How does a small protein recognize a surface crowded with arginine and lysine? Charged side chains are well solvated, so any partner must repay the cost of stripping away their water. Our target, an integrase catalytic domain-containing protein from Alphaproteobacteria, poses this problem across its helices and loops.

Target sequence: MSAVANAVGMSRPHLSAMQRPAERQRRGRPPLPDAELAADIRRLIADLPTYGYRRVHALLRREAEKNGRAAPNPKRVYRVMKLHGLLLQRHAGRREERRHDGKIAVVTRNTRWCSDGLEIGCDNGEKVRVAFALDCCDREAMGYVATTGGITAEDVRDLMVATVEHRFGQVNKLPHTIEWLTDNGSCYTAQDTRRFARDIGLAPRTTPVESPQSNGMAEAFVRTLKRDYARVSPRPNAQAVIDQLPKWLDHYNRVHPHRALGYRSPREFIERSTREELSGL

Starting minibinder, 88 residues: MDEDVKEMMEIVLEVLRELGFDIDTLEDDFELDEDDDDDDGGSDYNLDFSYKGNEYLAMFNFYVELESLTMYDKDDNEKILYLSEENQ

Structure prediction before any mutation:
Amino acid sequence: MSAVANAVGMSRPHLSAMQRPAERQRRGRPPLPDAELAADIRRLIADLPTYGYRRVHALLRREAEKNGRAAPNPKRVYRVMKLHGLLLQRHAGRREERRHDGKIAVVTRNTRWCSDGLEIGCDNGEKVRVAFALDCCDREAMGYVATTGGITAEDVRDLMVATVEHRFGQVNKLPHTIEWLTDNGSCYTAQDTRRFARDIGLAPRTTPVESPQSNGMAEAFVRTLKRDYARVSPRPNAQAVIDQLPKWLDHYNRVHPHRALGYRSPREFIERSTREELSGL
Amino acid sequence: MDEDVKEMMEIVLEVLRELGFDIDTLEDDFELDEDDDDDDGGSDYNLDFSYKGNEYLAMFNFYVELESLTMYDKDDNEKILYLSEENQ
Repeated sequence: MSAVANAVGMSRPHLSAMQRPAERQRRGRPPLPDAELAADIRRLIADLPTYGYRRVHALLRREAEKNGRAAPNPKRVYRVMKLHGLLLQRHAGRREERRHDGKIAVVTRNTRWCSDGLEIGCDNGEKVRVAFALDCCDREAMGYVATTGGITAEDVRDLMVATVEHRFGQVNKLPHTIEWLTDNGSCYTAQDTRRFARDIGLAPRTTPVESPQSNGMAEAFVRTLKRDYARVSPRPNAQAVIDQLPKWLDHYNRVHPHRALGYRSPREFIERSTREELSGL
Repeated sequence: MDEDVKEMMEIVLEVLRELGFDIDTLEDDFELDEDDDDDDGGSDYNLDFSYKGNEYLAMFNFYVELESLTMYDKDDNEKILYLSEENQ
């Protein structure tokens, strides 16, 4: 086929009716219209250029389910993306293996929250430092603080309060103790910060040096925020990054599919888990 | 060649042999596509190859476990050759 020219990077099927002998041999059930699926995929990739086929499929599934239609098969999504040159180009080696050695999976919401920090660079040389908190079961980013300076112990305490208020509102006492897991950063390990955590019902924990999988979820979040949000967004200065963070985290919680959640977003997972609990009543 | 890629190729070859294919290797006739990293770390893998005029897609999870093996003939008709219990 002539390049297939694929119509200047557009849909291929518009060009090909007369060109390939194989197409002339398709006499049984006609193939599904690739052009429509490819157009939907292109629309999603235009907004989410770092998503691979499984996350693209997850979004297509979500749209199909909302409209009462059958979702496309993920193998077909992959094959259409391959045939239309839409797959991500990857040459990075394997990431460092992260093993769960059969130890605790957190299966209940509000049992363990993890927190860490990251740095986002700007075109003008400024840097934004972000401290965040995740639920280890549902992956929701429950709160963050952002600053152009270093993250202080006061910022961490503010984050703890914001996280509690996000999940429980304004309460005097948590319904049970919740673990607060961090790496060994000085702002997280300060004695006043640990005492404050206990006073509001959190149990501060730090990851052991020899147990790296314990905070791998925070590391995965940092990679997601940098890859899918910061890298593809304009970052001329620190204020531009700070102004975008609420939108990035809203999208992460509402839209971003997680393999560990069956390729649902944290918000979808929470809604489904809540519905399943109620139906068991 | 990556050790995980060699393992994936052997897994696919074993399934094909159990299905009666007379095939010894996938050398040089394959493509490996890695998906982006999962939020829990690791990558999913897809192994594409051709054999006797048909195209094949093996999809693996990040534990390097085969989820499916699908054949596509020259008319792009799909035939599922293997499907793990989780995907049935």

All structures and binding effects here are computed by a prediction model, with nothing measured at the bench. Each mutant is made from, and compared with, the parent sequence, meaning the best design so far. Substitutions are always in the binder, and target residues are labelled as such.

## Mutant 1

Problem: What does D35E/S43E do in strands 1 and 2?

Solution: Predicted affinity is about unchanged, so the parent stays. D35 rests against target G52 and Y53, while the longer E35 hydrogen-bonds to the target backbone at G52 and R54. Position 43, previously free, only grazes target R94 and R95. The added contacts bring no net benefit.

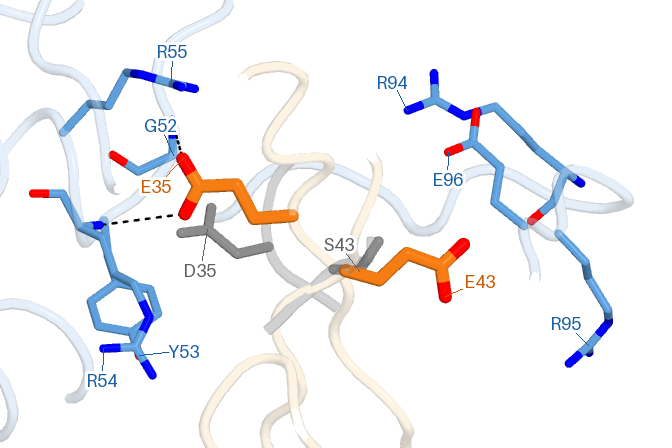
D35E/S43E near target G52, R54 and R95, with old side chains gray, new ones orange and target residues blue. Only one of the repeated predictions is pictured each time, with dashes for its possible hydrogen bonds; only those that persist from model to model count as bonds in the text.

## Mutant 2

Problem: How does strand 2 respond to G41N/N46W?

Solution: Computed binding goes down, and no reliable pose emerges. In the parent, G41 brushes target R223, while N46 hydrogen-bonds to target Y53 and touches target Y78. Tryptophan may crowd those rings, though losing glycine's flexibility could also matter.

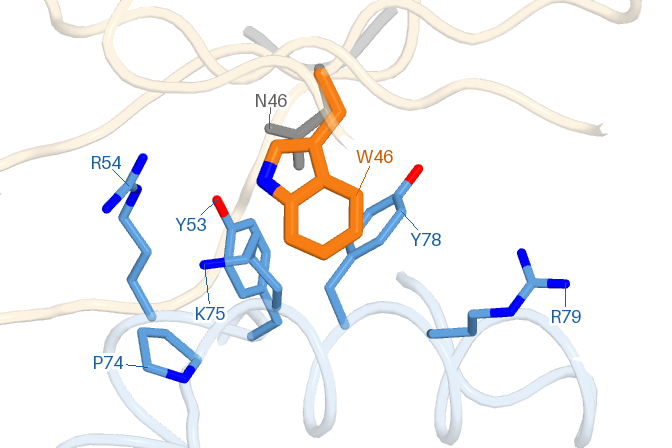
N46W overlaid on the parent's pose, beside target Y53 and Y78.

## Mutant 3

Problem: What if E31W/Y72E alters strands 1 and 4?

Solution: Predicted affinity decreases, leaving the binder's placement uncertain. The acid pairing with target K82 is gone, as is the ring lying against target R79. Either loss could be responsible.

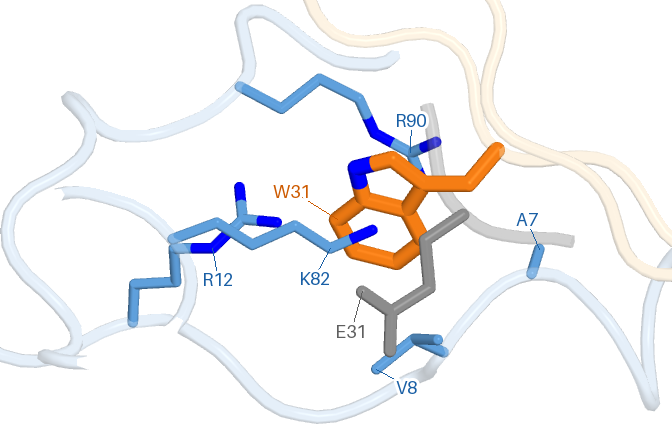
E31W with target K82 and R90.

## Mutant 4

Problem: What follows from L19N/G42L/T70S, in helix 1 and strands 2 and 4?

Solution: Computed binding goes up, and this becomes the parent sequence. Where glycine had no steady partner, L42 lies against target R259 and hydrogen-bonds to it through its own backbone. S70 hydrogen-bonds to target K75, which threonine only skimmed, and binder E78 gains a salt bridge to that lysine. Position 19 stays off the interface, making the other two substitutions likelier contributors.

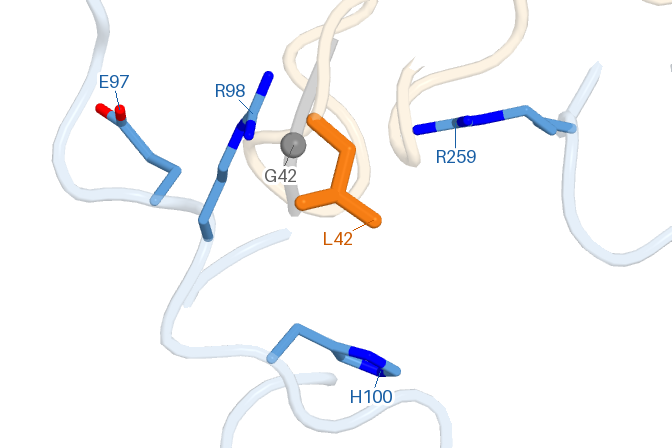
G42L with target R98 and R259.

## Mutant 5

Problem: How does E55S/S70Y fare in strands 3 and 4?

Solution: It is predicted to destabilize the complex greatly, with no dependable pose. Serine cannot reproduce E55's salt bridge to target R79, and tyrosine may be too bulky where S70 meets target K75.

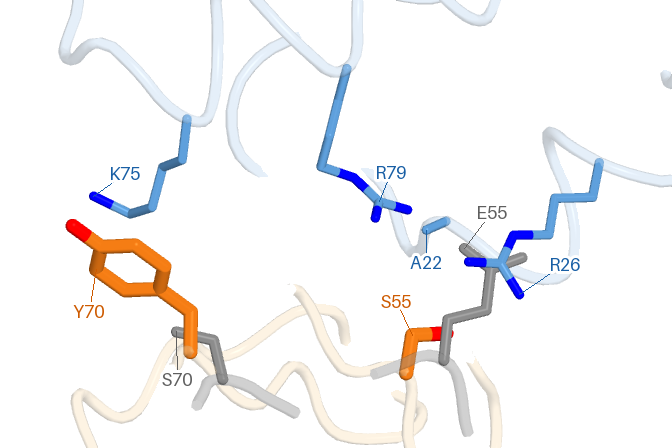
E55S/S70Y with target K75 and R79.

## Mutant 6

Problem: What about Y45F/D48Y/Y72P, across strands 2 and 4?

Solution: Predicted affinity decreases sharply, and the pose is unresolved. Y45 has no steady target partner, but D48 bonds to target Y78 and K82, and Y72 leans on target R79. Beyond disturbing these contacts, the mutant may distort strand 4, since proline lacks a backbone NH.

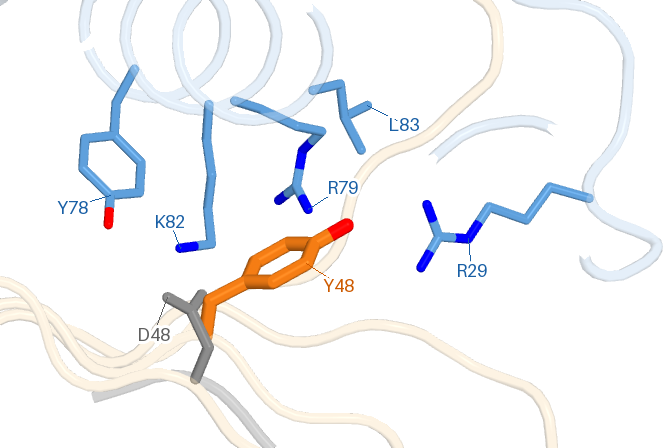
D48Y with target Y78 and K82.

## Mutant 7

Problem: What happens when strand 1 carries D33H/D35E?

Solution: Predicted affinity increases greatly, and both substitutions are kept. D33's hydrogen bond to target Y78 and salt bridge to target K82 give way to H33 nestling against target Y53, Y78 and L87. E35 trades a salt bridge with target R54 for hydrogen bonds to the target backbone at Y53 and R54. A ring plausibly suits this less polar patch. Mutant 1 included D35E without gain, which points toward histidine or the pairing but isolates neither.

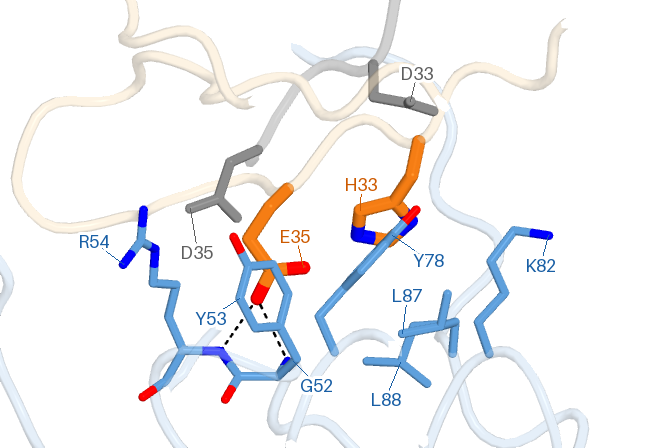
D33H/D35E with target Y53, R54, Y78 and L87.

## Mutant 8

Problem: Where does E35W/D37W/D48Q, in strands 1 and 2, take us?

Solution: Computed binding goes down steeply, and the binder shifts. W35 loses glutamate's hydrogen bonds and merely grazes target L88. W37 gives up salt bridges to target R55 and R259, settling against target H91 and R227. Q48 loses target Y78, and binder H33 leaves its patch. The new packing apparently cannot cover these losses.

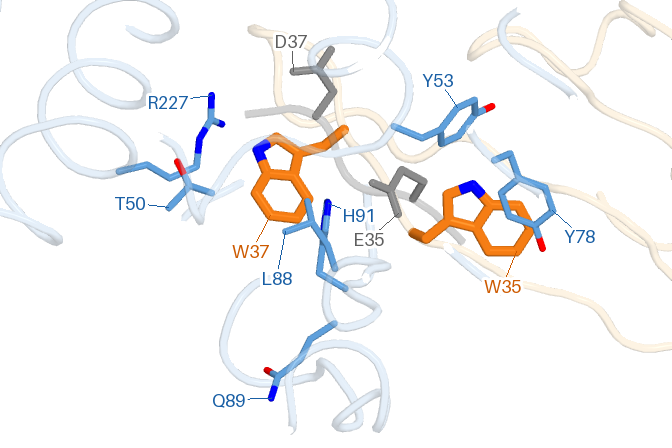
E35W/D37W near target L88, H91 and R227, with the parent overlaid on the new pose.

## Mutant 9

Problem: What would you expect from D38E/S43E, in a loop and strand 2?

Solution: Predicted affinity decreases as the pose moves. D38 touches target R223 and pairs with target R227, whereas E38 makes only glancing contacts. E43 gains a salt bridge to target R95, so an extra charge pair does not guarantee improvement.

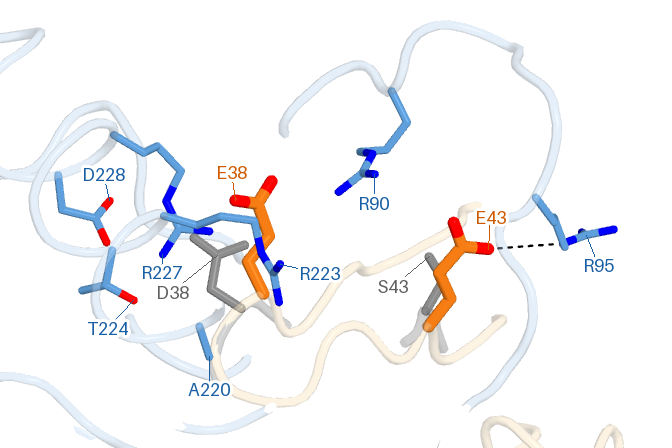
D38E/S43E with target R95, R223 and R227.

## Mutant 10

Problem: How does Y63H/S70P play out in a loop and strand 4?

Solution: Computed binding goes far down, without a trustworthy pose. Y63 lies along target R98, R99 and H100 and hydrogen-bonds to nearby target backbone, which histidine may not reach. Proline removes the hydroxyl at position 70, beside target K75, and could bend the strand.

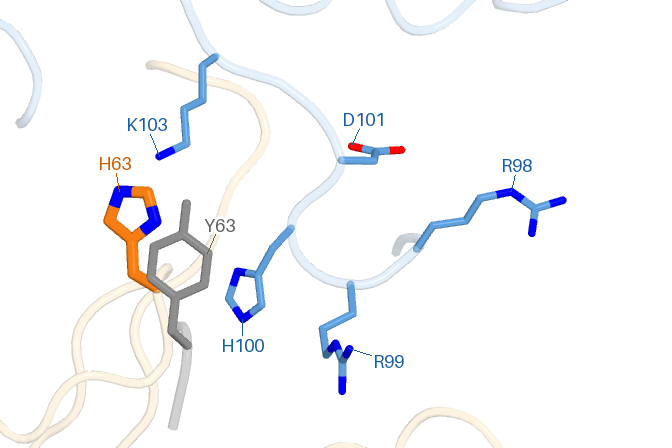
Y63H with target R98, R99, H100 and D101.

## Mutant 11

Problem: What does N46W/Y72E do in strands 2 and 4?

Solution: The pair is predicted to destabilize the complex severely, leaving no clear placement. N46's hydrogen bond to target Y53 and Y72's ring against target R79 are both replaced. This echoes mutants 2 and 3, although neither substitution is tested alone.

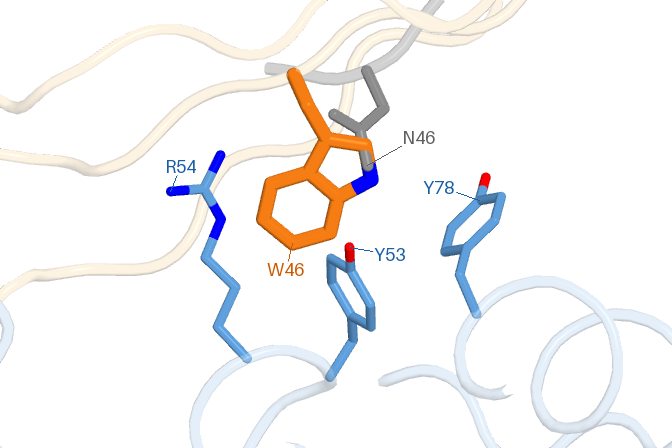
N46W with target Y53, R54 and Y78.

## Mutant 12

Problem: Suppose strand 1 takes E34D/E35K. What then?

Solution: Predicted affinity decreases markedly, and the binder repositions. Residue 34 moves from target A92 to R90. K35 still touches target Y53 but loses the hydrogen bonds to the backbone, plausibly because lysine cannot accept them. Binder D37 also loses its pairing with target R55.

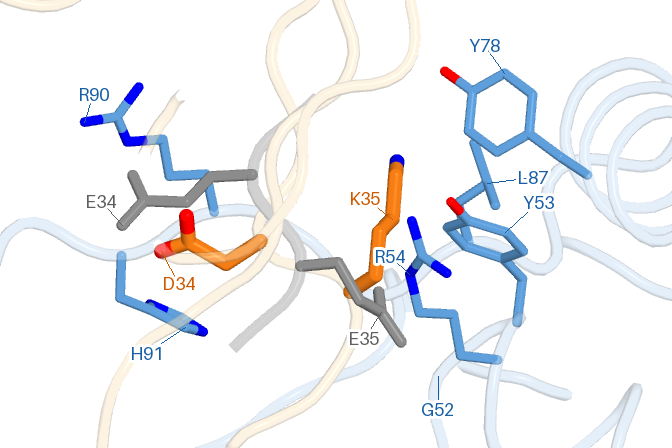
E34D/E35K with target Y53, R54 and R90.

## Mutant 13

Problem: What is the effect of N46Q/D48P within strand 2?

Solution: Computed binding goes down heavily, and no convincing pose remains. N46 and D48 hydrogen-bond to target Y53 and Y78, respectively. Glutamine may overshoot its partner, while proline offers no polar side chain and may disrupt the sheet.

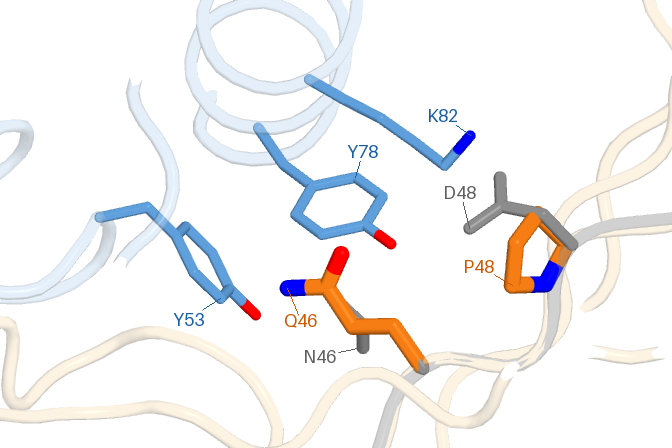
N46Q/D48P overlaid on the parent's pose, beside target Y53, Y78 and K82.

## Mutant 14

Problem: How about E35D/F62D/D76M, in strand 1, a loop and strand 5?

Solution: Predicted affinity decreases, with a changed pose. The shorter D35 loses its hydrogen bonds to the target backbone, and M76 forfeits a salt bridge to target R79. D62 adds a salt bridge to target R259, where phenylalanine simply packed, but this seems insufficient compensation.

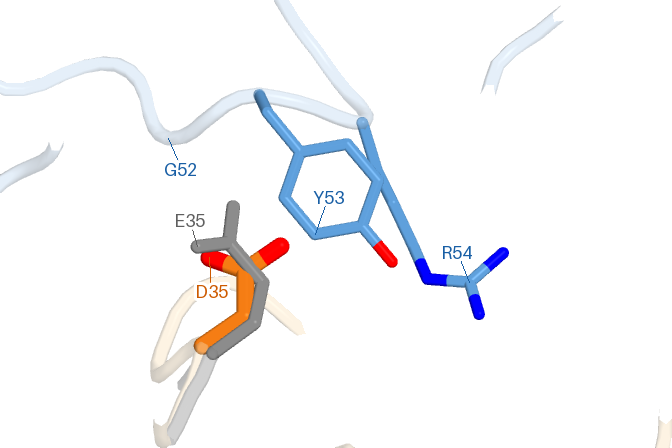
E35D with target G52, Y53 and R54.

## Mutant 15

Problem: What comes of D36Y/Y72F in strands 1 and 4?

Solution: It is predicted to stabilize the complex, and both substitutions are kept. As the pose shifts, residue 36 moves from target R90 to H91, and binder E34 gains a salt bridge to target R90 and a hydrogen bond to target H91's backbone. F72 still rests on target R79, suggesting that the hydroxyl is dispensable. Neither substitution can take sole credit.

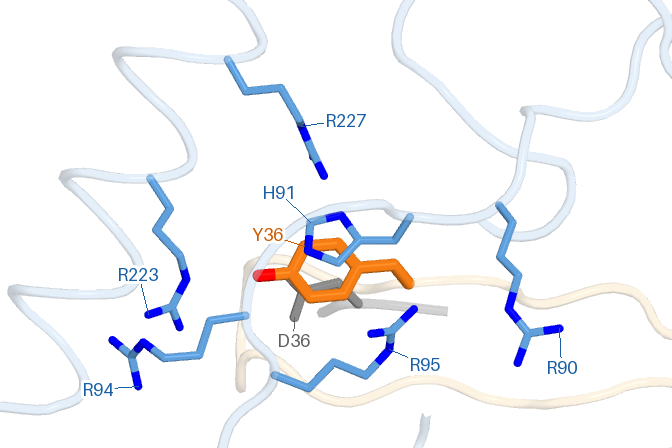
D36Y with target R90 and H91.

## What this target wants

The best design overall is mutant 15, carrying L19N/D33H/D35E/D36Y/G42L/T70S/Y72F. Its computed binding is far above the start's, and its interface is confidently modelled.

Final sequence: MDEDVKEMMEIVLEVLRENGFDIDTLEDDFELHEEYDDDDGLSDYNLDFSYKGNEYLAMFNFYVELESLSMFDKDDNEKILYLSEENQ

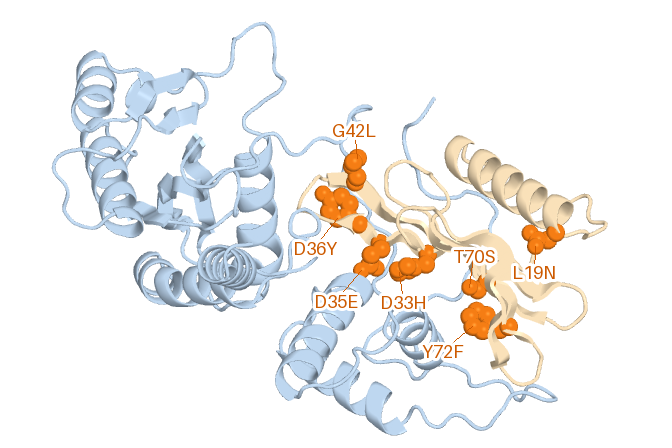
The final complex, with the target pale blue, the binder pale orange and side chains that differ from the start as orange spheres.

The predictions favor well-placed acids. Binder D37, D38, D39, D40 and D44 engage a cluster of target arginines: R54, R55, R139, R227 and R259. At binder position 35, glutamate appears to have the reach to bond with the target backbone.

They also favor rings at selected binder positions: H33 against target Y53, Y78 and L87, Y36 against target H91, and F72 against target R79. Binder L42, L57 and M59 add nonpolar packing, while the small polar N46, D48 and S70 hydrogen-bond to target Y53, Y78 and K75, respectively.

The predictions argue against strand prolines, bulk at binder positions 35, 46, 48 and 70, lysine at 35, and removing the ring at 72. Because every mutant combines substitutions, these preferences for individual positions remain inferences.